# Changes to a nanobody against a Microbacterium HIRAN domain protein

The surface covered by our nanobody was a patchwork of loops and helices on a HIRAN domain-containing protein from Microbacterium, drawn from the beginning, middle and end of the chain shown here.

The target, possibly one domain of the full protein: MPIWWERVRHLLSMSALDHSALPDLRELASTRVRVKGTQYRVHDPERGLAGDRLYVLRREPGNRRDPSAIAVYAEGRSIGYVSTVRAERMAPLLDQLGGAALVNGVGADADSIRLWVDLPEEDALRGFVRSYEPV

The starting nanobody: EVQLVESGGGLVQAGGSLRLSCAASGSISDIYLMRWYRQAPGKQRELVASISIVDFPYYVDSVKGRFTISRDNAENTLYLQMNSLKPEDTAVYYCWDLGRGKRNSSYWGQGTQVTVSS

Here is the predicted structure of the unmutated complex.
Amino acid sequence: MPIWWERVRHLLSMSALDHSALPDLRELASTRVRVKGTQYRVHDPERGLAGDRLYVLRREPGNRRDPSAIAVYAEGRSIGYVSTVRAERMAPLLDQLGGAALVNGVGADADSIRLWVDLPEEDALRGFVRSYEPV
Amino acid sequence: EVQLVESGGGLVQAGGSLRLSCAASGSISDIYLMRWYRQAPGKQRELVASISIVDFPYYVDSVKGRFTISRDNAENTLYLQMNSLKPEDTAVYYCWDLGRGKRNSSYWGQGTQVTVSS
């Protein structure tokens, strides 16, 4: 079995624990938006923490409802989606990065399951994608 | 630390097909992203297609529906299947890779010439 296939299977099965393999968008200029479609109820660590959490954006081109869909993952579990409007603009850029990337997220309030994610602004994301061009 | 060797180029008539191969060796477990680029005479090198370690493909608009990027896990080889070739596809095609999380850890192949005659 080829080494890189074993690494791909490992990455997919370990809840994205090896996030060093993914493009890191966390320092880009961003807008905080609500994660849509969430039924996820977070536990004490997320309830008690303000500030950044590590989320993964992951493209879902096979999503029958929306071919531009971008899922948001926390600790290897899908917790919701980027809005359709934003996903349509971001999807081609995320595809050029390999279909997945690290972003900042914010956990829920004590009385709410609302989750938030910092999405890079389009210009910042285009610049980041350009930095993946050969030098 | 990664070595890339392209093959499969050649001369083909418009409407024909070619399959390019890029054999990878060395520190291949570090590869995050692989791409095909091409450069026509007098033009800048341009992206053609990409595939990541999670098998997620990307194509530029000019080749969508005609080209297919894929890889063979057993052979550590990247492929570009090029169908419905046009004279505008004439270029040197290059394989390129990028290591995990490191934009400066990238390697090129030597290139393979594709010539599409009208």

Numbering runs sequentially along each chain, without an antibody scheme. At the outset, the binder's CDR2 lay against target P61 and the stretch from D95 to G99. CDR1 and CDR3 each reached target A21 and Y132, while framework residues met target E133 and P134. All structures and outcomes were computed, and none was measured in the lab. Each round started from the best design so far, which we will call the baseline.

1. F56L/L98I on the target: a probable improvement, by prediction. In CDR2, F56 had rested against target R59, P61, D95, G98 and G99, and the smaller leucine kept the proline and both glycines. In CDR3, I98 leaned on target Y132, just as L98 had. Both positions stayed hydrophobic, and the contacts did not explain the gain. The pair entered the baseline.

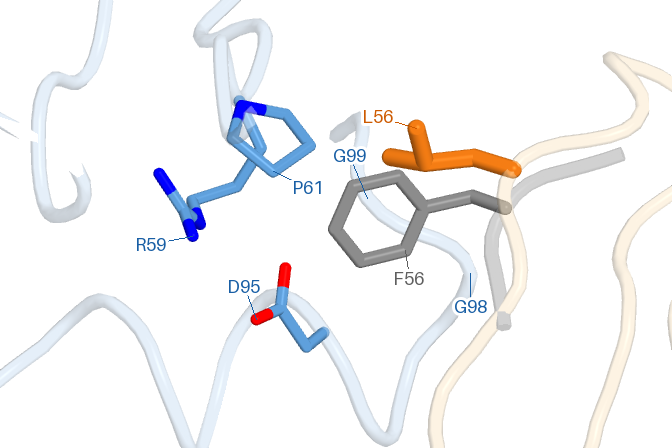
F56L beside target R59, P61, D95, G98 and G99, with the old side chain gray, the new one orange and target residues blue. Each close-up shows one of several predicted models, with close polar atoms joined by dashes; the text follows the consensus of the predictions, so the two can differ.

2. Predicted affinity for the Y32N/V54I variant went up. In CDR1, asparagine gave up the tyrosine's packing on target A21, L22, P23 and L97, but preserved the hydrogen bond to the L97 backbone. In CDR2, valine had only grazed the target, whereas isoleucine settled against its L17, R58 and G99, perhaps filling spare room. Binder L33 also gained target Y132, while binder L56 lost target G99. Both changes were carried forward.

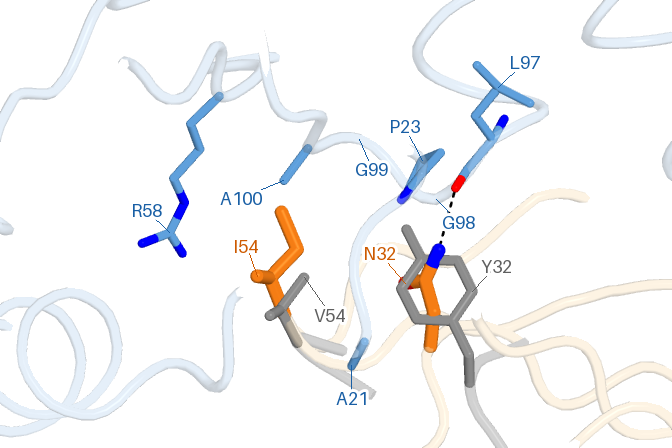
Y32N and V54I among target A21, P23, R58, L97 and G99.

3. The binder bearing P57I/N104Y was predicted to underperform the baseline. Neither position, in CDR2 and CDR3 respectively, made lasting contact before or after, so the effect was presumably indirect. The binder shifted, and although its N32 picked up target A21, its L33 left target L97. Target E133 also lost a salt bridge with binder R35 and a hydrogen bond with binder Y37. The baseline stood.

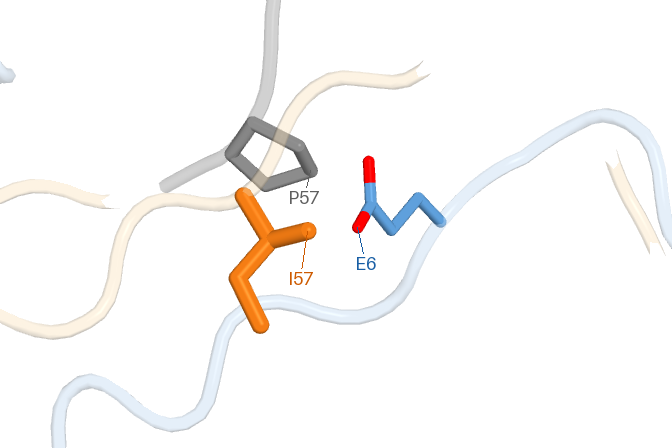
P57I shown with target E6.

4. I54Q/I98W on the target: a probable impairment, and a large one in the prediction. The variant could not be placed reliably, leaving only the old contacts to reason from. Binder I54 had packed against target L17, R58 and G99, and binder I98 against target Y132. Glutamine may have been too polar for the first site, or tryptophan too bulky for the second. Neither was kept.

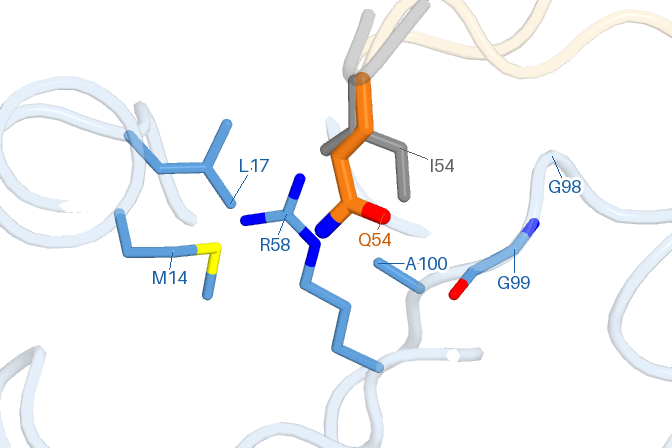
I54Q laid onto the earlier pose, near target L17, R58 and G99.

5. Predicted affinity for the G99R/R100A variant went down sharply. In CDR3, G99 had just brushed target A21. Its neighbour R100 had lain against target S20 and A21 and formed a salt bridge with D24, despite the target's positive R26 nearby. No trustworthy complex emerged, which suggested that moving the arginine one place along was no substitute, or that the loop needed its glycine. The pair was dropped.

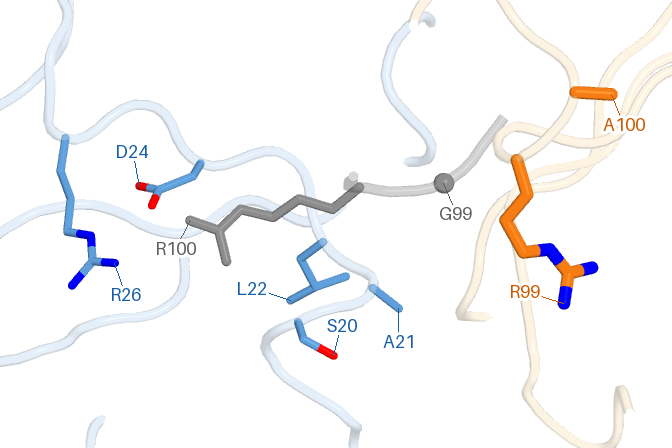
G99R and R100A overlaid on the earlier pose, with target S20, A21, D24 and R26.

6. The binder bearing Y58L/R100A/S106T fell far below the baseline in predicted binding. Its placement was uncertain. Previously, Y58 in CDR2 had touched target Q96, while S106 in CDR3 had no regular partner. Alanine again removed the charge that paired with target D24, a plausible cause, though three simultaneous changes left the blame unsettled. None went forward.

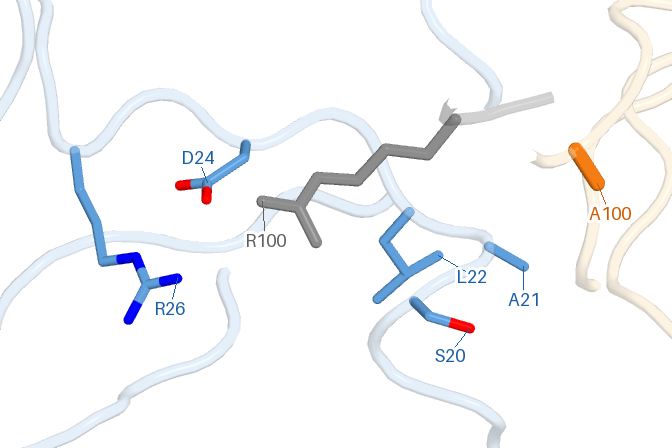
R100A set on the earlier pose, beside target S20, A21, D24 and R26.

7. L56Q/I98V on the target: a probable severe loss of computed affinity. Binder L56 had rested on target P61 and D95, and binder I98 on target Y132. The variant found no convincing arrangement. A polar amide may have suited the proline ring poorly, or the shorter valine may have covered too little of the tyrosine. The baseline was unchanged.

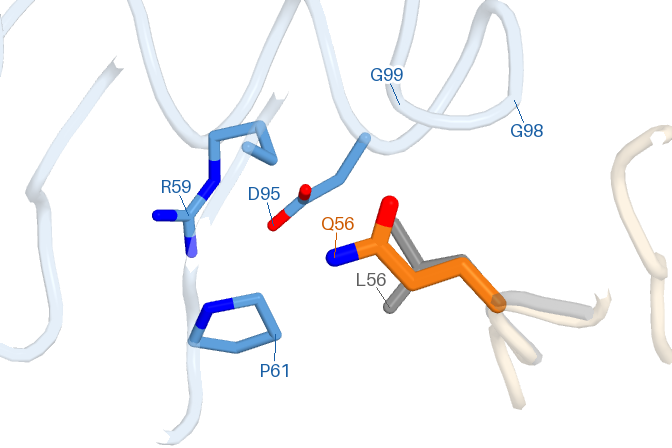
L56Q superimposed on the earlier pose, facing target R59, P61 and D95.

8. Predicted affinity for the R35Y/L56I variant dropped steeply. R35 in CDR1 had linked two parts of the target, hydrogen bonding to the Q96 backbone and pairing with E133. Tyrosine lacks that charge and offers fewer hydrogen bond donors, while isoleucine altered the branching beside target P61. Without a dependable model of the complex, either explanation remained a guess. Both changes were discarded.

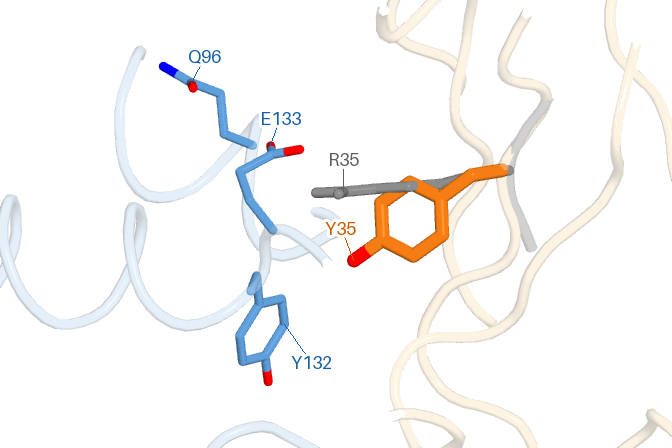
R35Y laid onto the earlier pose, with target Q96, Y132 and E133.

9. The binder bearing L56Y/G99R/R100Y was predicted to trail the baseline by a wide margin. Y56 spread over target R59, P61, D95, G98 and G99 and hydrogen bonded to D95. But R99 found no steady partner, and Y100 lay on target L22 and P23 without the D24 salt bridge. Binder N32 lost its bond to target L97, as did binder R35 and Y37 theirs to target E133. The added packing apparently could not repay these polar losses, and the baseline stayed.

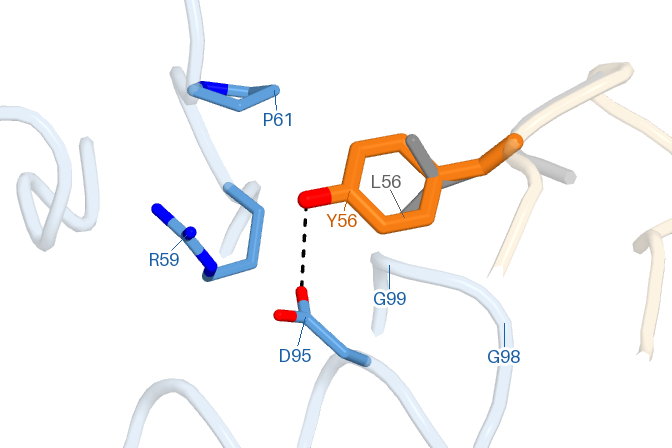
L56Y against target R59, P61, D95, G98 and G99.

10. S52D/G99E on the target: a probable major impairment, as modelled. S52 in CDR2 had sat against target G98, hydrogen bonding to its backbone. Aspartate is larger and normally cannot donate such a bond, while glutamate added bulk and charge where the binder had skimmed target A21. Either could explain why no reliable pose appeared. Neither was retained.

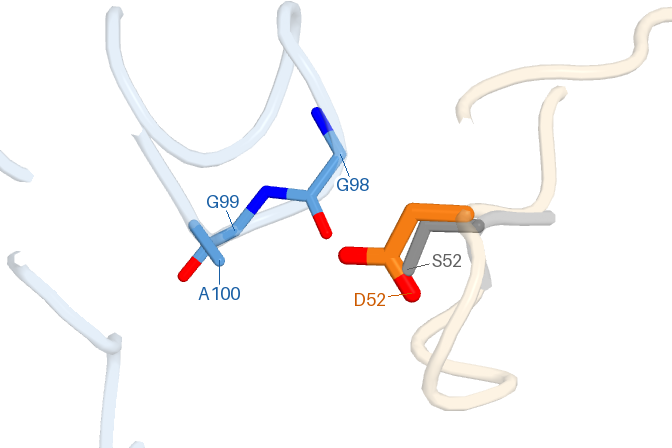
S52D overlaid on the earlier pose, next to target G98, G99 and A100.

11. Predicted affinity for the D30K/G99L variant went far down. D30 in CDR1 and G99 in CDR3 had both made only glancing contact with target A21, so lost contacts hardly explained why the variant could not be placed with confidence. The charge reversal may have mattered, or CDR3 may have depended on glycine's small size and flexibility. The pair was set aside.

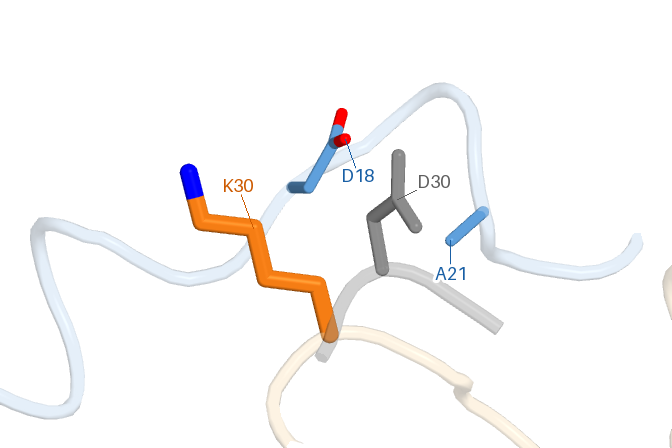
D30K shown with target D18 and A21.

12. The binder bearing S52A/G99A greatly underperformed the baseline in the prediction. These small changes left no credible pose. One removed the serine hydroxyl beside the backbone of target G98, and the other added a methyl group near target A21. That suggested little tolerance at one or both positions, without telling us which. Serine and glycine remained.

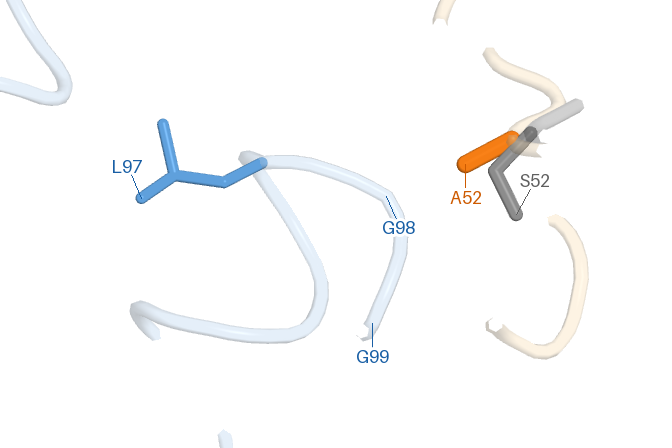
S52A set on the earlier pose, beside target L97, G98 and G99.

13. Y58W/R100L on the target: a probable large setback for predicted binding. Tryptophan lay on target D95, where tyrosine had met Q96. Leucine still touched target A21 but lost S20 and the D24 salt bridge. Although binder L56 gained target G99, binder N32 lost its bond to target L97 and binder I53 left target L17. Hydrophobic contact seemed a poor replacement for arginine, though tryptophan may have contributed. The baseline held.

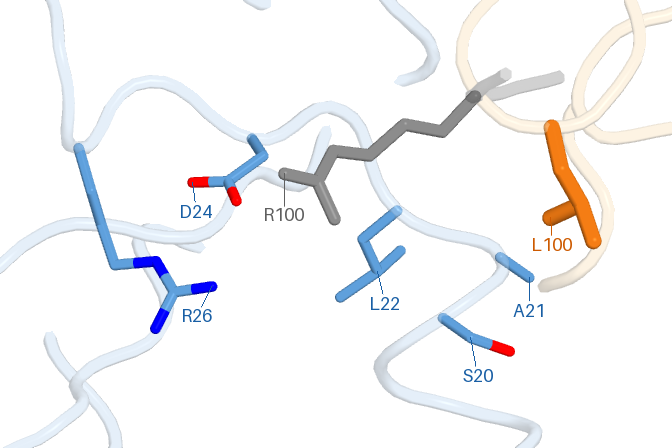
R100L among target S20, A21, L22, D24 and R26.

14. Predicted affinity for the L33I/I54D variant fell heavily. L33 in CDR1 had nestled among target L97, G98 and Y132, and binder I54 against target L17, R58 and G99. The variant's position could not be settled. Aspartate might have paired with that arginine, but burying a charge beside leucine is costly, and isoleucine's branching may have fitted poorly at binder position 33. Neither change survived.

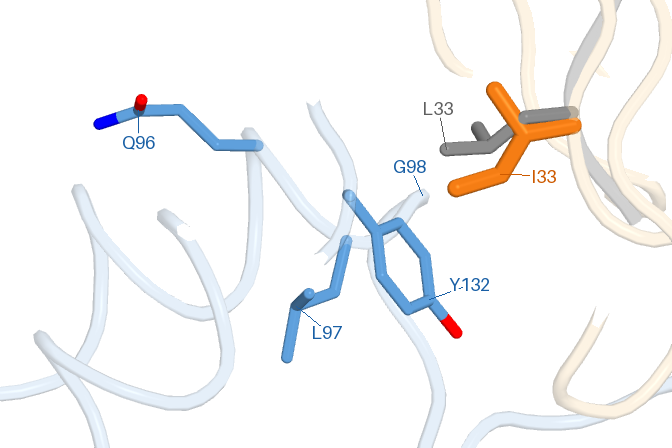
L33I superimposed on the earlier pose, with target Q96, L97, G98 and Y132.

15. The binder bearing D30N/P57I/Y58L was predicted to outperform the baseline. N30 only grazed target S20 and A21, I57 had no steady contact, and L58 rested on target D95 instead of Q96. Binder Y37 even lost its hydrogen bond to target E133, so the contacts offered no clear explanation. P57I and Y58L had each appeared in a losing variant, suggesting that their companions mattered. All three joined the baseline.

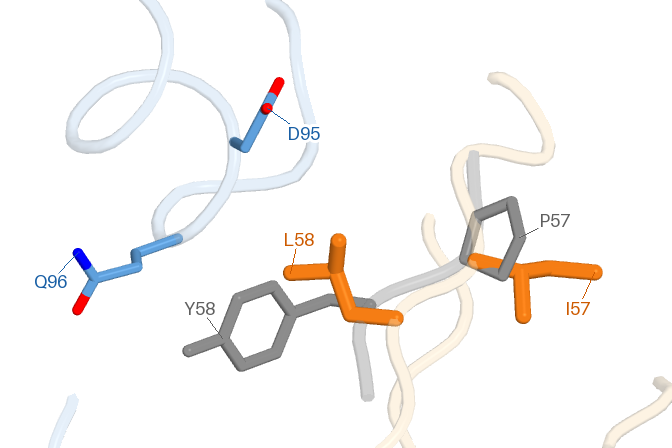
Y58L and P57I shown with target D95 and Q96.

16. L56Y/R100V on the target: a probable impairment, by prediction. Tyrosine kept leucine's contacts, added target L11, R59 and G99, and hydrogen bonded to target D95. In this baseline, binder R100 had bonded to the backbone of target S20, whereas valine merely touched A21. The pose moved: binder N32 gained target P23, binder I54 left target R58 and A100, and binder G101 lost its backbone bond to target Y132. Local gains again seemed to be outweighed, and the pair was dropped.

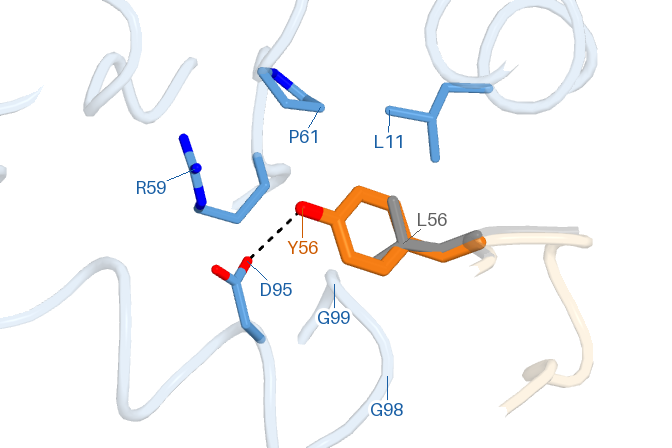
L56Y with the old binder laid onto the new pose, near target L11, R59, P61 and D95.

17. Predicted affinity for the G99R/R100A/S106T variant went down. None of the new residues held a steady contact. The hydrogen bonds from the binder's G99 and G101 backbones to target Y132 disappeared, as did the bond from binder R100 to target S20. As the binder shifted, its I54 left target A100 and its L58 left target D95. A rearranged CDR3 was a plausible cause, and the baseline was kept.

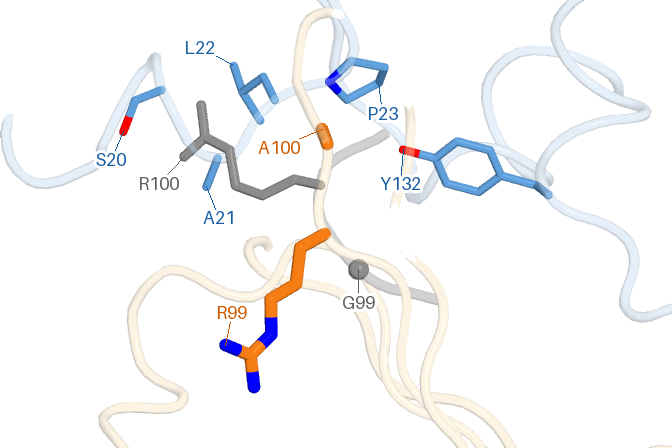
G99R and R100A with target S20, A21, L22, P23 and Y132.

The best design overall came from round 15 and carried D30N/Y32N/V54I/F56L/P57I/Y58L/L98I. It was predicted to bind far better than the starting nanobody, with a confidently modelled interface.

Its sequence: EVQLVESGGGLVQAGGSLRLSCAASGSISNINLMRWYRQAPGKQRELVASISIIDLILYVDSVKGRFTISRDNAENTLYLQMNSLKPEDTAVYYCWDIGRGKRNSSYWGQGTQVTVSS

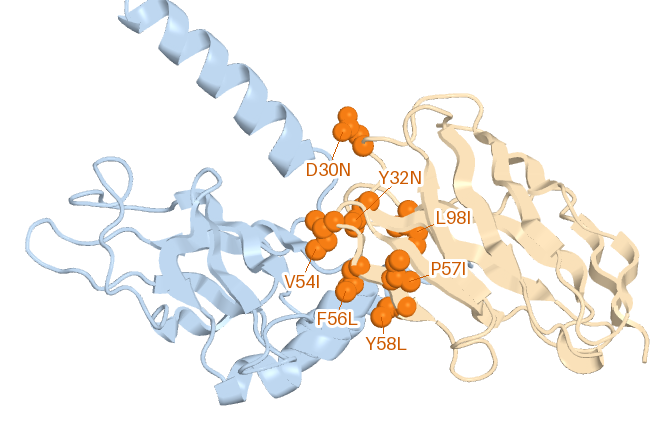
The whole final complex, with the target pale blue, the binder pale orange and side chains that differ from the start as orange spheres.

So what did this target want from a binder? The predictions favored medium-sized hydrophobic side chains: binder L33 against target L97, G98 and Y132, binder I54 against target R58, G99 and A100, binder L56 and L58 around target D95, and binder I98 on target Y132. The framework's Y37 and W108, with CDR3's W96, surrounded target P134, though these were never varied.

They also favored polar side chains able to reach the target's backbone: binder N32 to target L97, R35 to target Q96 and Y132, S52 to target G98, and R100 to target S20. The binder's G99 and G101 offered their own backbones to target Y132.

The changes to avoid, on these predictions, were replacing binder G99, R100 or S52, putting polar residues at binder position 54, and putting tyrosine or glutamine at 56. Binder L33 and R35 each had a single, unfavorable test. Because changes always came in groups, each of these preferences remained an inference, and a wider patch of contact was no guarantee of better predicted binding.